Researcher: The target is an SRPBCC family protein from the Terrabacteria group. Where does the 63-residue minibinder sit on it?

Modeller: On a patch rich in methionine and phenylalanine, bordered by loops carrying lysine and arginine. All structures and binding effects here are predictions from assessing modelled interfaces, not measurements.

Researcher: The target sequence is: MRYTLEIIINLPRARVIELFDSFENLEKWQEGLISHEHLSGEPGQPGAKTKLLYDMGKRRVEMIETIITRDLPDEFSGTYDAKGVHNIVRNYFHDQGDTTRWVLDSDFRFHGMMRLMSLFTPSSMFKKQTRQTMEAFKQFAEGA

The starting binder is: DMKEELIEILRRIKEVLREISDDDDDDDDDYVEEAIIEWIEFLQFYLGLSDDIYEELVEYVEN

A model of the two together, with the target as the first chain:
Amino acid sequence: MRYTLEIIINLPRARVIELFDSFENLEKWQEGLISHEHLSGEPGQPGAKTKLLYDMGKRRVEMIETIITRDLPDEFSGTYDAKGVHNIVRNYFHDQGDTTRWVLDSDFRFHGMMRLMSLFTPSSMFKKQTRQTMEAFKQFAEGA
Amino acid sequence: DMKEELIEILRRIKEVLREISDDDDDDDDDYVEEAIIEWIEFLQFYLGLSDDIYEELVEYVEN
């Protein structure tokens, strides 16, 4: 399941990158994220793994980020792993002077029974949620 | 309505999985139900569903 989204952030690219490239800021704008822990590799470099812990109310969810590409200010890409799910997310940032065009390419790979379940679930639901997450960063960044 | 759309998706999943499984094996029914509940937990996380919606979806699968 793969899709691409883009939004315009009304900030210069250098400012967008400064705010985006921060787990501490991620905890401020991404709903549910309560902590991050470096696991292995060189922090901030390709191959680095970070555990992300989300509070869902009655449940907590663990996700492992692995950095694939760090080519800032142009690209930051990683994988996000949870039980039965491997999500590849590529982020591209295009300089437009006073604004930034953020392009996000998301590829969900499901395994086991999750793969069968995913065949019945429209990608539009995931795309809509990804857009809401991107808008949350935009709102955070523009208000910072 | 996202809840109604999710219930229809779960109905279709449940129907297809029961057609694949052996109807004479009650353990298969429990396995299918557990797998669907795991999918609902994933959906709650990735779609940002409230605990109330989560509980309604689980109740639908269990009844």

What does E5W/L47Y/D51F do? Binder Glu5 and Leu47 touch target Met125, and Asp51 touches target Lys58.

Modeller: Computed binding goes down sharply. The binder can no longer be placed reliably, so there are no contacts to interpret. Three bulkier aromatics may be too much to accommodate.

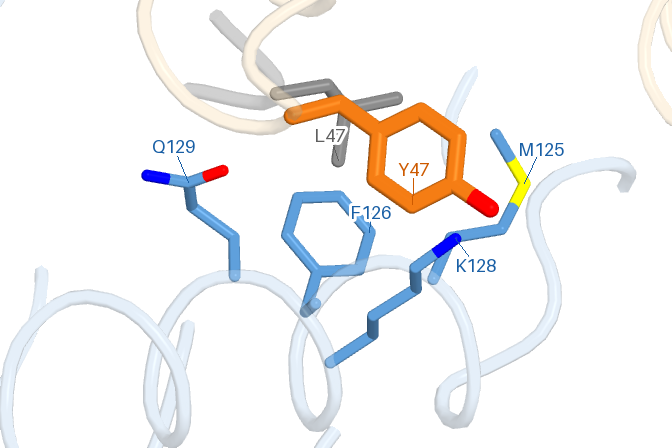
L47Y near target Met125, Phe126 and Gln129, with the old side chain gray, the new one orange and target residues blue. Dashes in these pictures mark polar contacts in a single prediction; the text goes by what most predictions agree on, which may be fewer bonds.

Researcher: And W39Y/G48N? Trp39 lies against target Phe110, Met114, Met117, Ser118 and Phe126 and hydrogen-bonds to Thr121. Gly48, in a loop, grazes target Gln129.

Modeller: Predicted affinity is higher, making this the running best. Tyr39 loses both phenylalanines but keeps the Thr121 bond and adds one to the target's Met117 backbone. Asn48 hydrogen-bonds to target Glu31. Either change could be responsible.

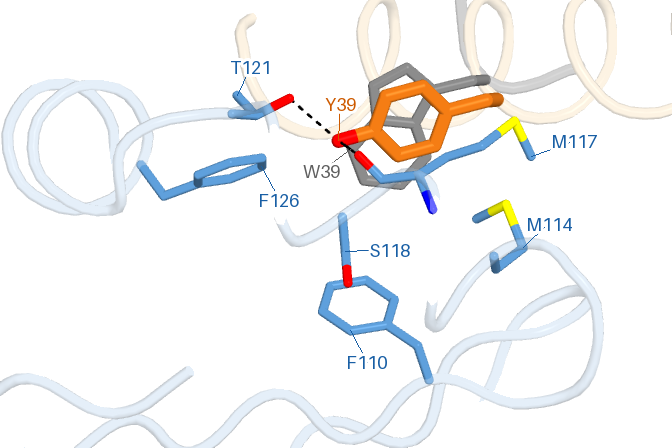
W39Y among target Phe110, Met114, Met117, Ser118, Thr121 and Phe126.

Researcher: Y31E/Y39F replaces Tyr31, which rests on target Met113, and removes Tyr39's hydrogen-bonding hydroxyl. What follows?

Modeller: Computed binding is about level, so the running best stays. Glu31 on the binder finds no steady partner, while Phe39 keeps its packing without the hydrogen bonds. Neither those bonds nor Tyr31's contact seems essential.

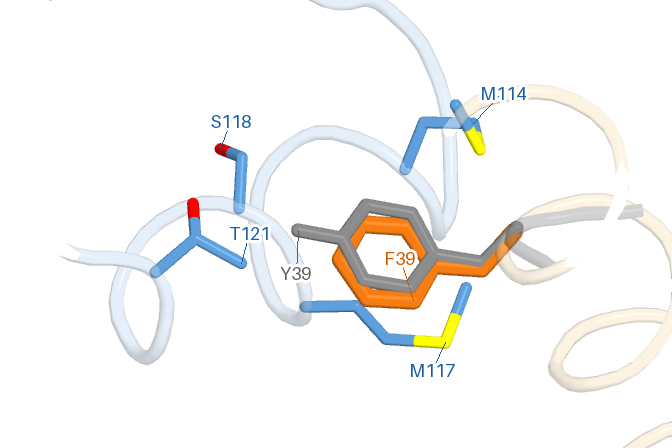
Y39F beside target Met114, Met117, Ser118 and Thr121.

Researcher: What about E38F/F45L? Glu38 forms a salt bridge with target Lys83, and Phe45 nestles against target Tyr54, Met56, Val61 and Met63.

Modeller: Computed binding goes down. Phe38 touches target Lys83 and Met114 but cannot pair charges, and Leu45 no longer reaches Met56. The lost bridge, the reduced packing or both may matter.

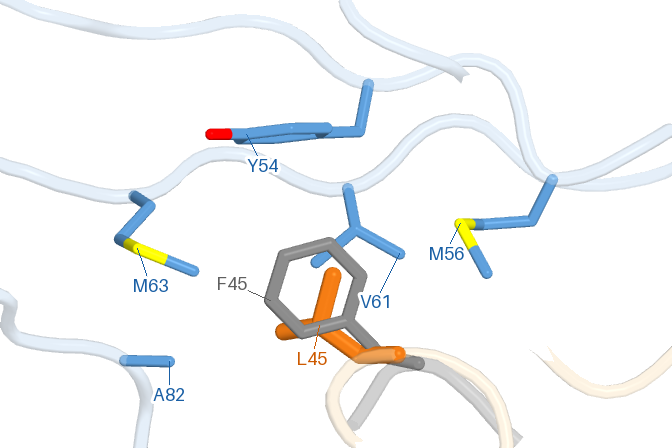
F45L facing target Tyr54, Met56, Val61 and Met63.

Researcher: How does I36W/E38D/Y46V fare? Ile36 brushes target Met117, Glu38 pairs with target Lys83, and Tyr46 meets target Phe108 and Phe126.

Modeller: Predicted affinity is lower. Trp36 leans more fully on Met117, but Asp38 loses the salt bridge and Val46 loses Phe108. Valine may be too short here, though the three effects cannot be separated.

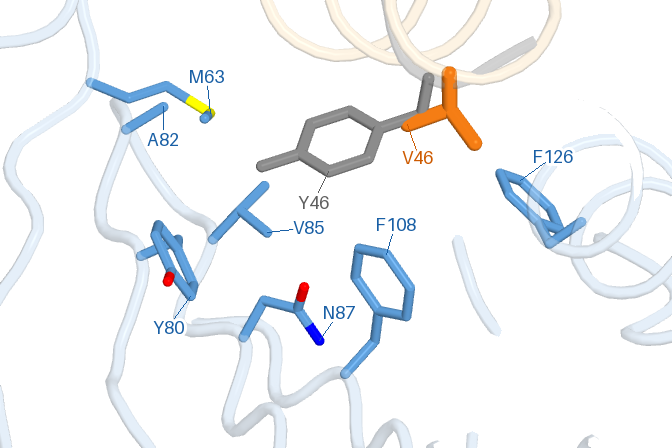
Y46V near target Met63, Val85, Phe108 and Phe126.

Researcher: And I9F/E41G/Q44E? Ile9 sits against target Phe120 and Met125. Glu41 touches target Arg59, while Gln44 hydrogen-bonds to that arginine and contacts target Met56.

Modeller: Predicted affinity is much lower. Phe9 trades both partners for target Pro122. Glu44 gains a salt bridge to Arg59, and Gly41 bonds to it through the backbone. Displaced packing and glycine's tendency to loosen helices could outweigh those gains.

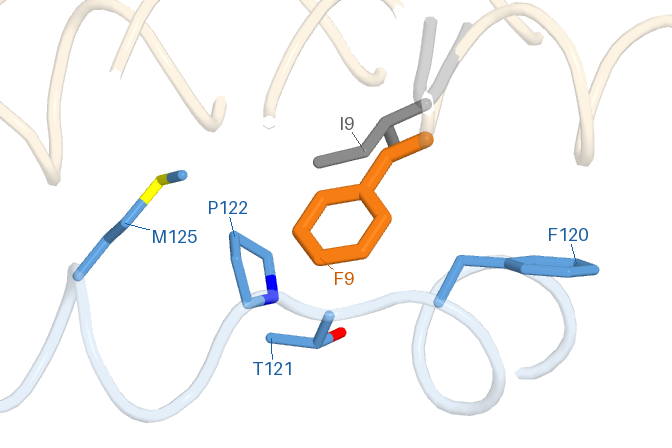
I9F beside target Phe120, Thr121, Pro122 and Met125.

Researcher: Q44W/F45L replaces the same glutamine and the ring lying on target Tyr54, Met56, Val61 and Met63. What happens?

Modeller: Computed binding goes down. Trp44 spreads over target Met56, Arg59 and Val61 without the hydrogen bond, and Leu45 keeps only Val61 and Met63. Both variants with Leu45 lose ground, hinting that this broad surface prefers a ring.

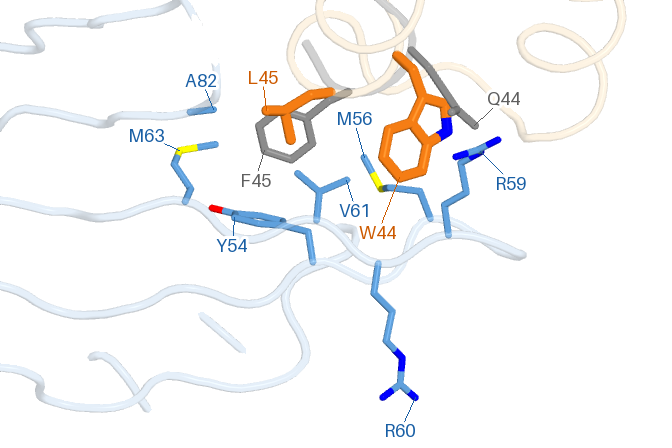
F45L and Q44W against target Tyr54, Met56, Arg59, Val61 and Met63.

Researcher: What of I13N/Y39E/Y46S? Ile13 contacts target Met117 and Phe120, Tyr39 the target stretch from Met114 to Thr121, and Tyr46 target Phe108 and Phe126.

Modeller: Computed binding goes down steeply. Asn13 touches only target Leu116, Glu39 only Met117, and Ser46 only Phe126. Small polar or charged groups probably cover this oily surface poorly.

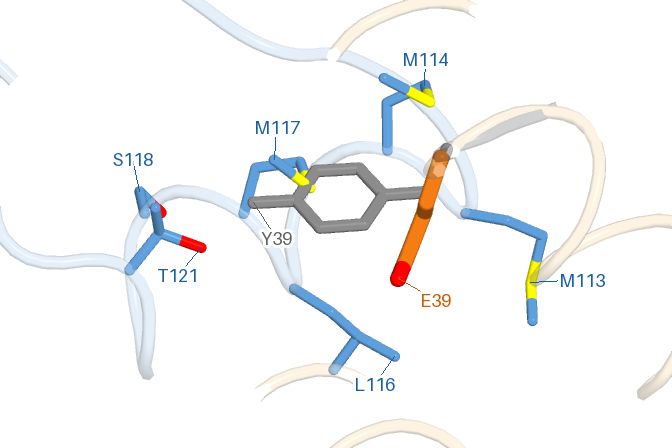
Y39E near target Met114, Met117, Ser118 and Thr121.

Researcher: And I36V/L47M? Ile36 skims target Met117, and Leu47 rests on target Met125 and Phe126.

Modeller: Predicted affinity is far lower. Both new residues keep the same partners, although binder Glu5 and Tyr39 lose some contacts. The contacts do not explain so large a drop.

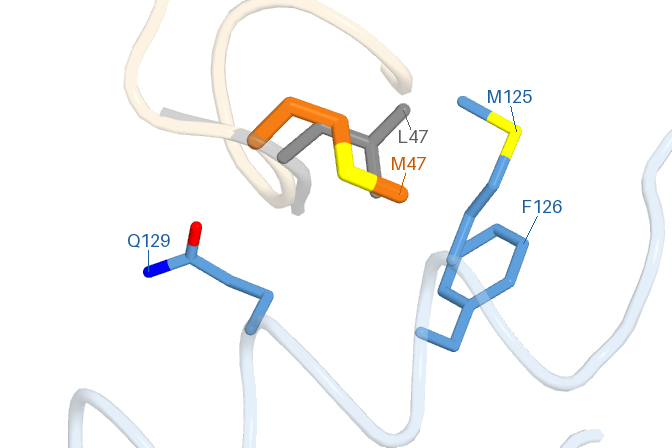
L47M beside target Met125, Phe126 and Gln129.

Researcher: What comes of E41D/D51W? Glu41 touches target Arg59, and Asp51 lies against target Lys58, hydrogen-bonding to its backbone.

Modeller: Predicted affinity is essentially unchanged, and neither change is kept. Asp41 adds a backbone hydrogen bond with Arg59. Trp51 covers target Met56, Lys58 and Arg59 and bonds to the Met56 backbone. Losses at binder Tyr39 and Tyr54 may offset that.

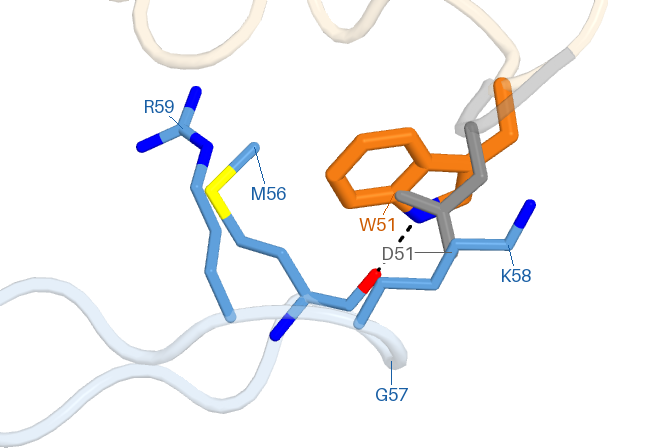
D51W along target Met56, Gly57, Lys58 and Arg59.

Researcher: How about Q44D/Y46D? Gln44 engages target Met56 and Arg59, and Tyr46 target Phe108 and Phe126.

Modeller: Computed binding goes down. Asp44 forms a salt bridge with Arg59 but leaves Met56. Asp46 still meets both phenylalanines, where shielding a charge from water is probably costly.

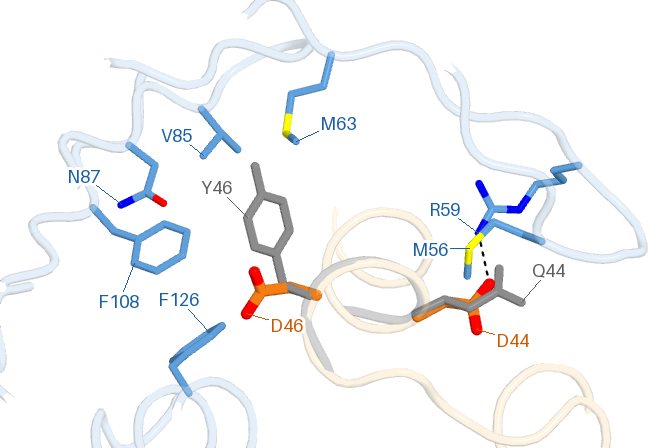
Y46D and Q44D with target Met56, Arg59, Phe108 and Phe126.

Researcher: And V16F/Y46Q? Val16 touches target Phe120, and Tyr46 has those same two aromatic partners.

Modeller: Computed binding goes up, and this becomes the running best. Both residues keep their partners. Phe16 may offer Phe120 more surface, while glutamine, uncharged and longer than valine or serine, may suit position 46 better than the earlier replacements. Their separate contributions are unknown.

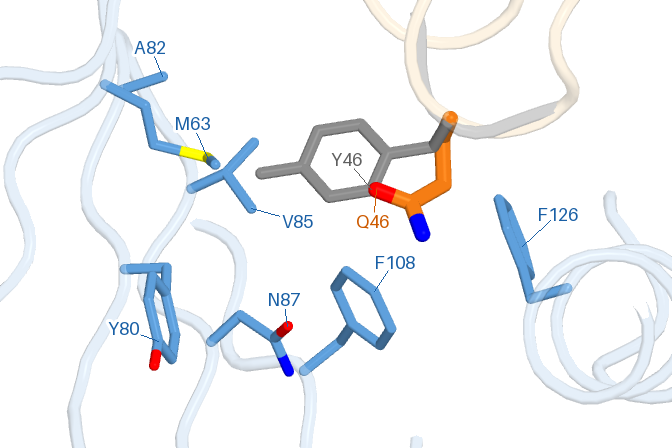
Y46Q near target Met63, Val85, Phe108 and Phe126.

Researcher: What does R12P/I36N do? In the running best, Arg12 lies on target Phe120 and Ile36 on target Met117.

Modeller: Predicted affinity is much lower. Pro12 still touches Phe120, but Asn36 hardly reaches Met117. Binder Ile9 also loses Phe120, and Glu38 its salt bridge. Proline may distort the first helix, and asparagine may weaken hydrophobic packing.

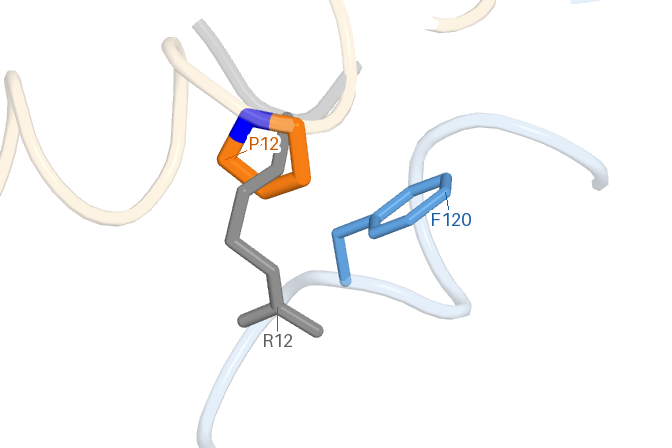
R12P beside target Phe120.

Researcher: And I9E/Q44N/E55R? Ile9 contacts target Phe120, Gln44 engages target Met56 and Arg59, and Glu55 pairs with target Lys58.

Modeller: Computed binding goes down a long way. Glu9 hydrogen-bonds to target Thr121 but sets a charge against Phe120. Asn44 scarcely reaches its partners, and Arg55 brings positive charge close to Lys58. Each could plausibly hurt.

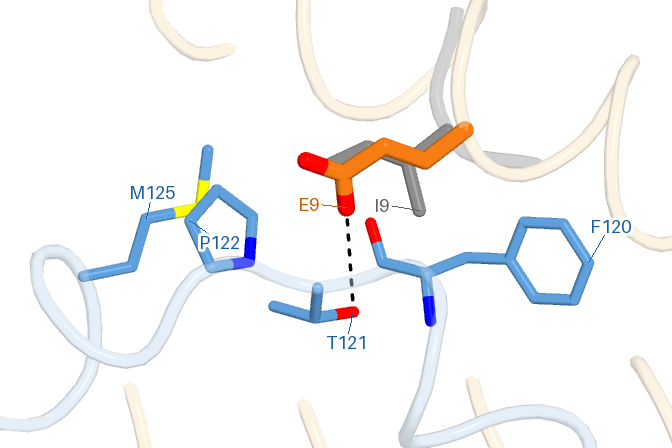
I9E among target Phe120, Thr121, Pro122 and Met125.

Researcher: What about S21I/A35Q/Y54F? Ser21, in a loop, has no steady partner. Ala35 touches target Met113, and binder Tyr54 touches target Arg59.

Modeller: Predicted affinity is higher, so all three join the running best. Ile21 grazes Met113, while Gln35 and Phe54 keep their partners. Fuller coverage of Met113 might help, but the contacts offer no clear explanation.

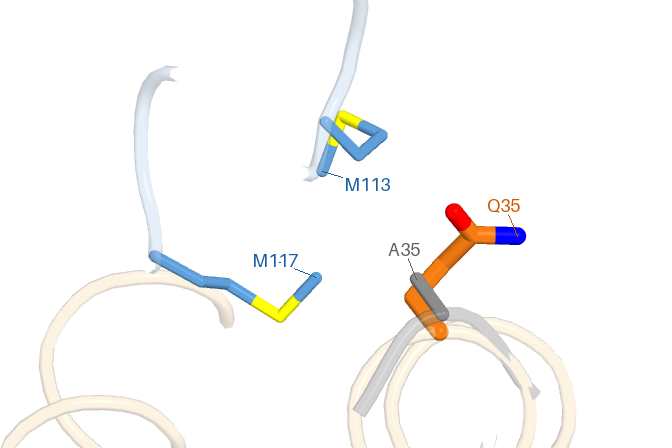
A35Q next to target Met113 and Met117.

Researcher: E19K/D28Q/E34S replaces three acidic residues that lack lasting target contacts. What is the result?

Modeller: Computed binding holds about steady, and the running best stays. The replacements make no lasting contacts either, suggesting that these positions tolerate different charges.

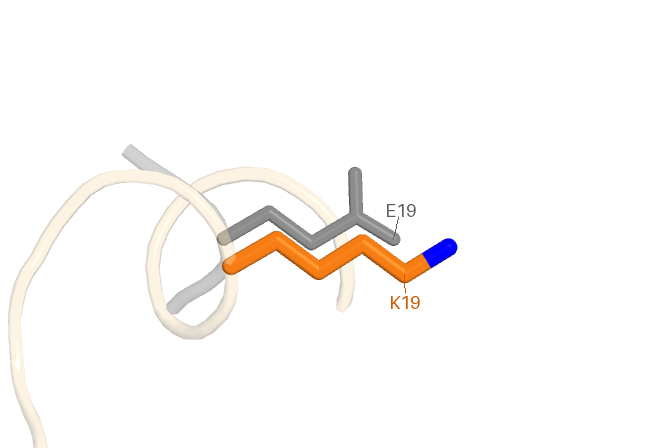
E19K, with no target residue close enough to be drawn.

Researcher: And Y31P/E41L/F54W? Tyr31 lightly touches target Met113, while Glu41 and Phe54 lie against target Arg59.

Modeller: Predicted affinity is lower. Pro31 has no steady contact, Leu41 stays on Arg59, and Trp54 only brushes target Lys58 and Arg59. Binder Gln44 loses its hydrogen bond too. A helical proline or the looser hold on Arg59 could be the cause.

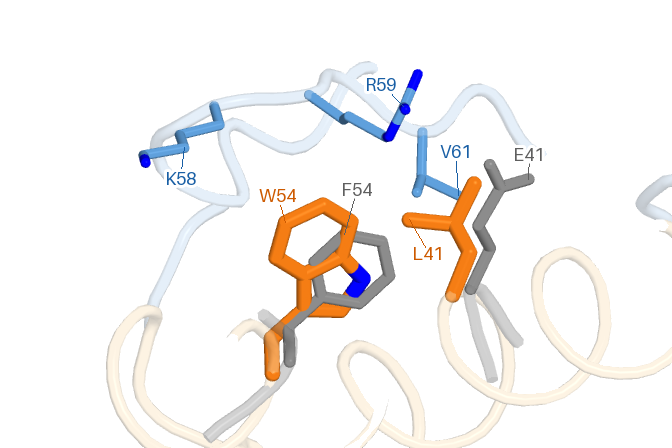
E41L and F54W near target Lys58, Arg59 and Val61.

Researcher: How does E38D/E55D fare? These glutamates form salt bridges with target Lys83 and Lys58, respectively.

Modeller: Computed binding is about the same, so the changes are not carried forward. Both aspartates keep the bridges, suggesting that charge matters more than length here.

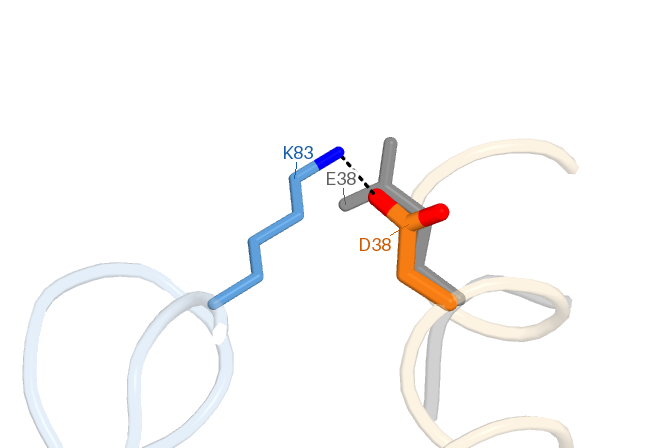
E38D facing target Lys83.

Researcher: Which design is best overall?

Modeller: The one carrying V16F/S21I/A35Q/W39Y/Y46Q/G48N/Y54F. Its predicted affinity is far higher than the starting binder's, and its interface is modelled with confidence.

Its sequence is: DMKEELIEILRRIKEFLREIIDDDDDDDDDYVEEQIIEYIEFLQFQLNLSDDIFEELVEYVEN

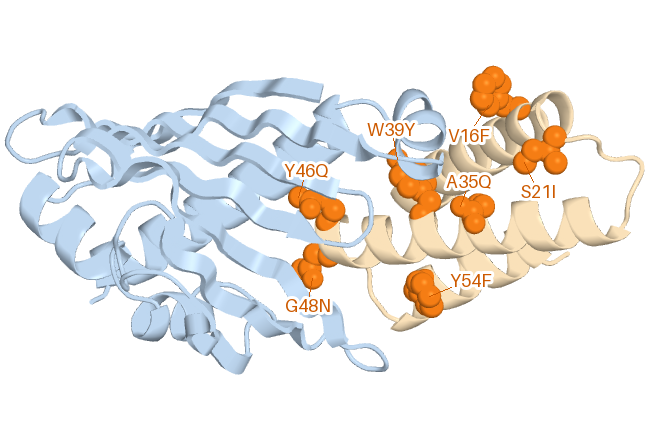
The final complex, with the target pale blue, the binder pale orange and side chains that differ from the start as orange spheres.

Researcher: What does this target want from a binder?

Modeller: The changes came in groups, so preferences at single positions are inferences. The predictions favor a hydrophobic center. Binder Ile9, Ile13, Phe16 and Leu17 cover target Met113, Met117, Phe120 and Met125. The second helix supplies aromatic rings at 39, 42 and 45, with leucines at 43 and 47 against target Phe126. Position 46 suits an uncharged side chain long enough to reach target Phe108, such as glutamine or tyrosine.

Around the edge, they favor acids at binder 38 and 55 for target Lys83 and Lys58, Gln44 and Phe54 against target Arg59, and Asn48 bonded to target Glu31.

They disfavor prolines or glycine within the helices, charges on the hydrophobic patch, positive charge beside target Lys58, and a smaller side chain at binder 45. Ile36 and Leu47 are best kept too, since every variant replacing either has lower predicted affinity.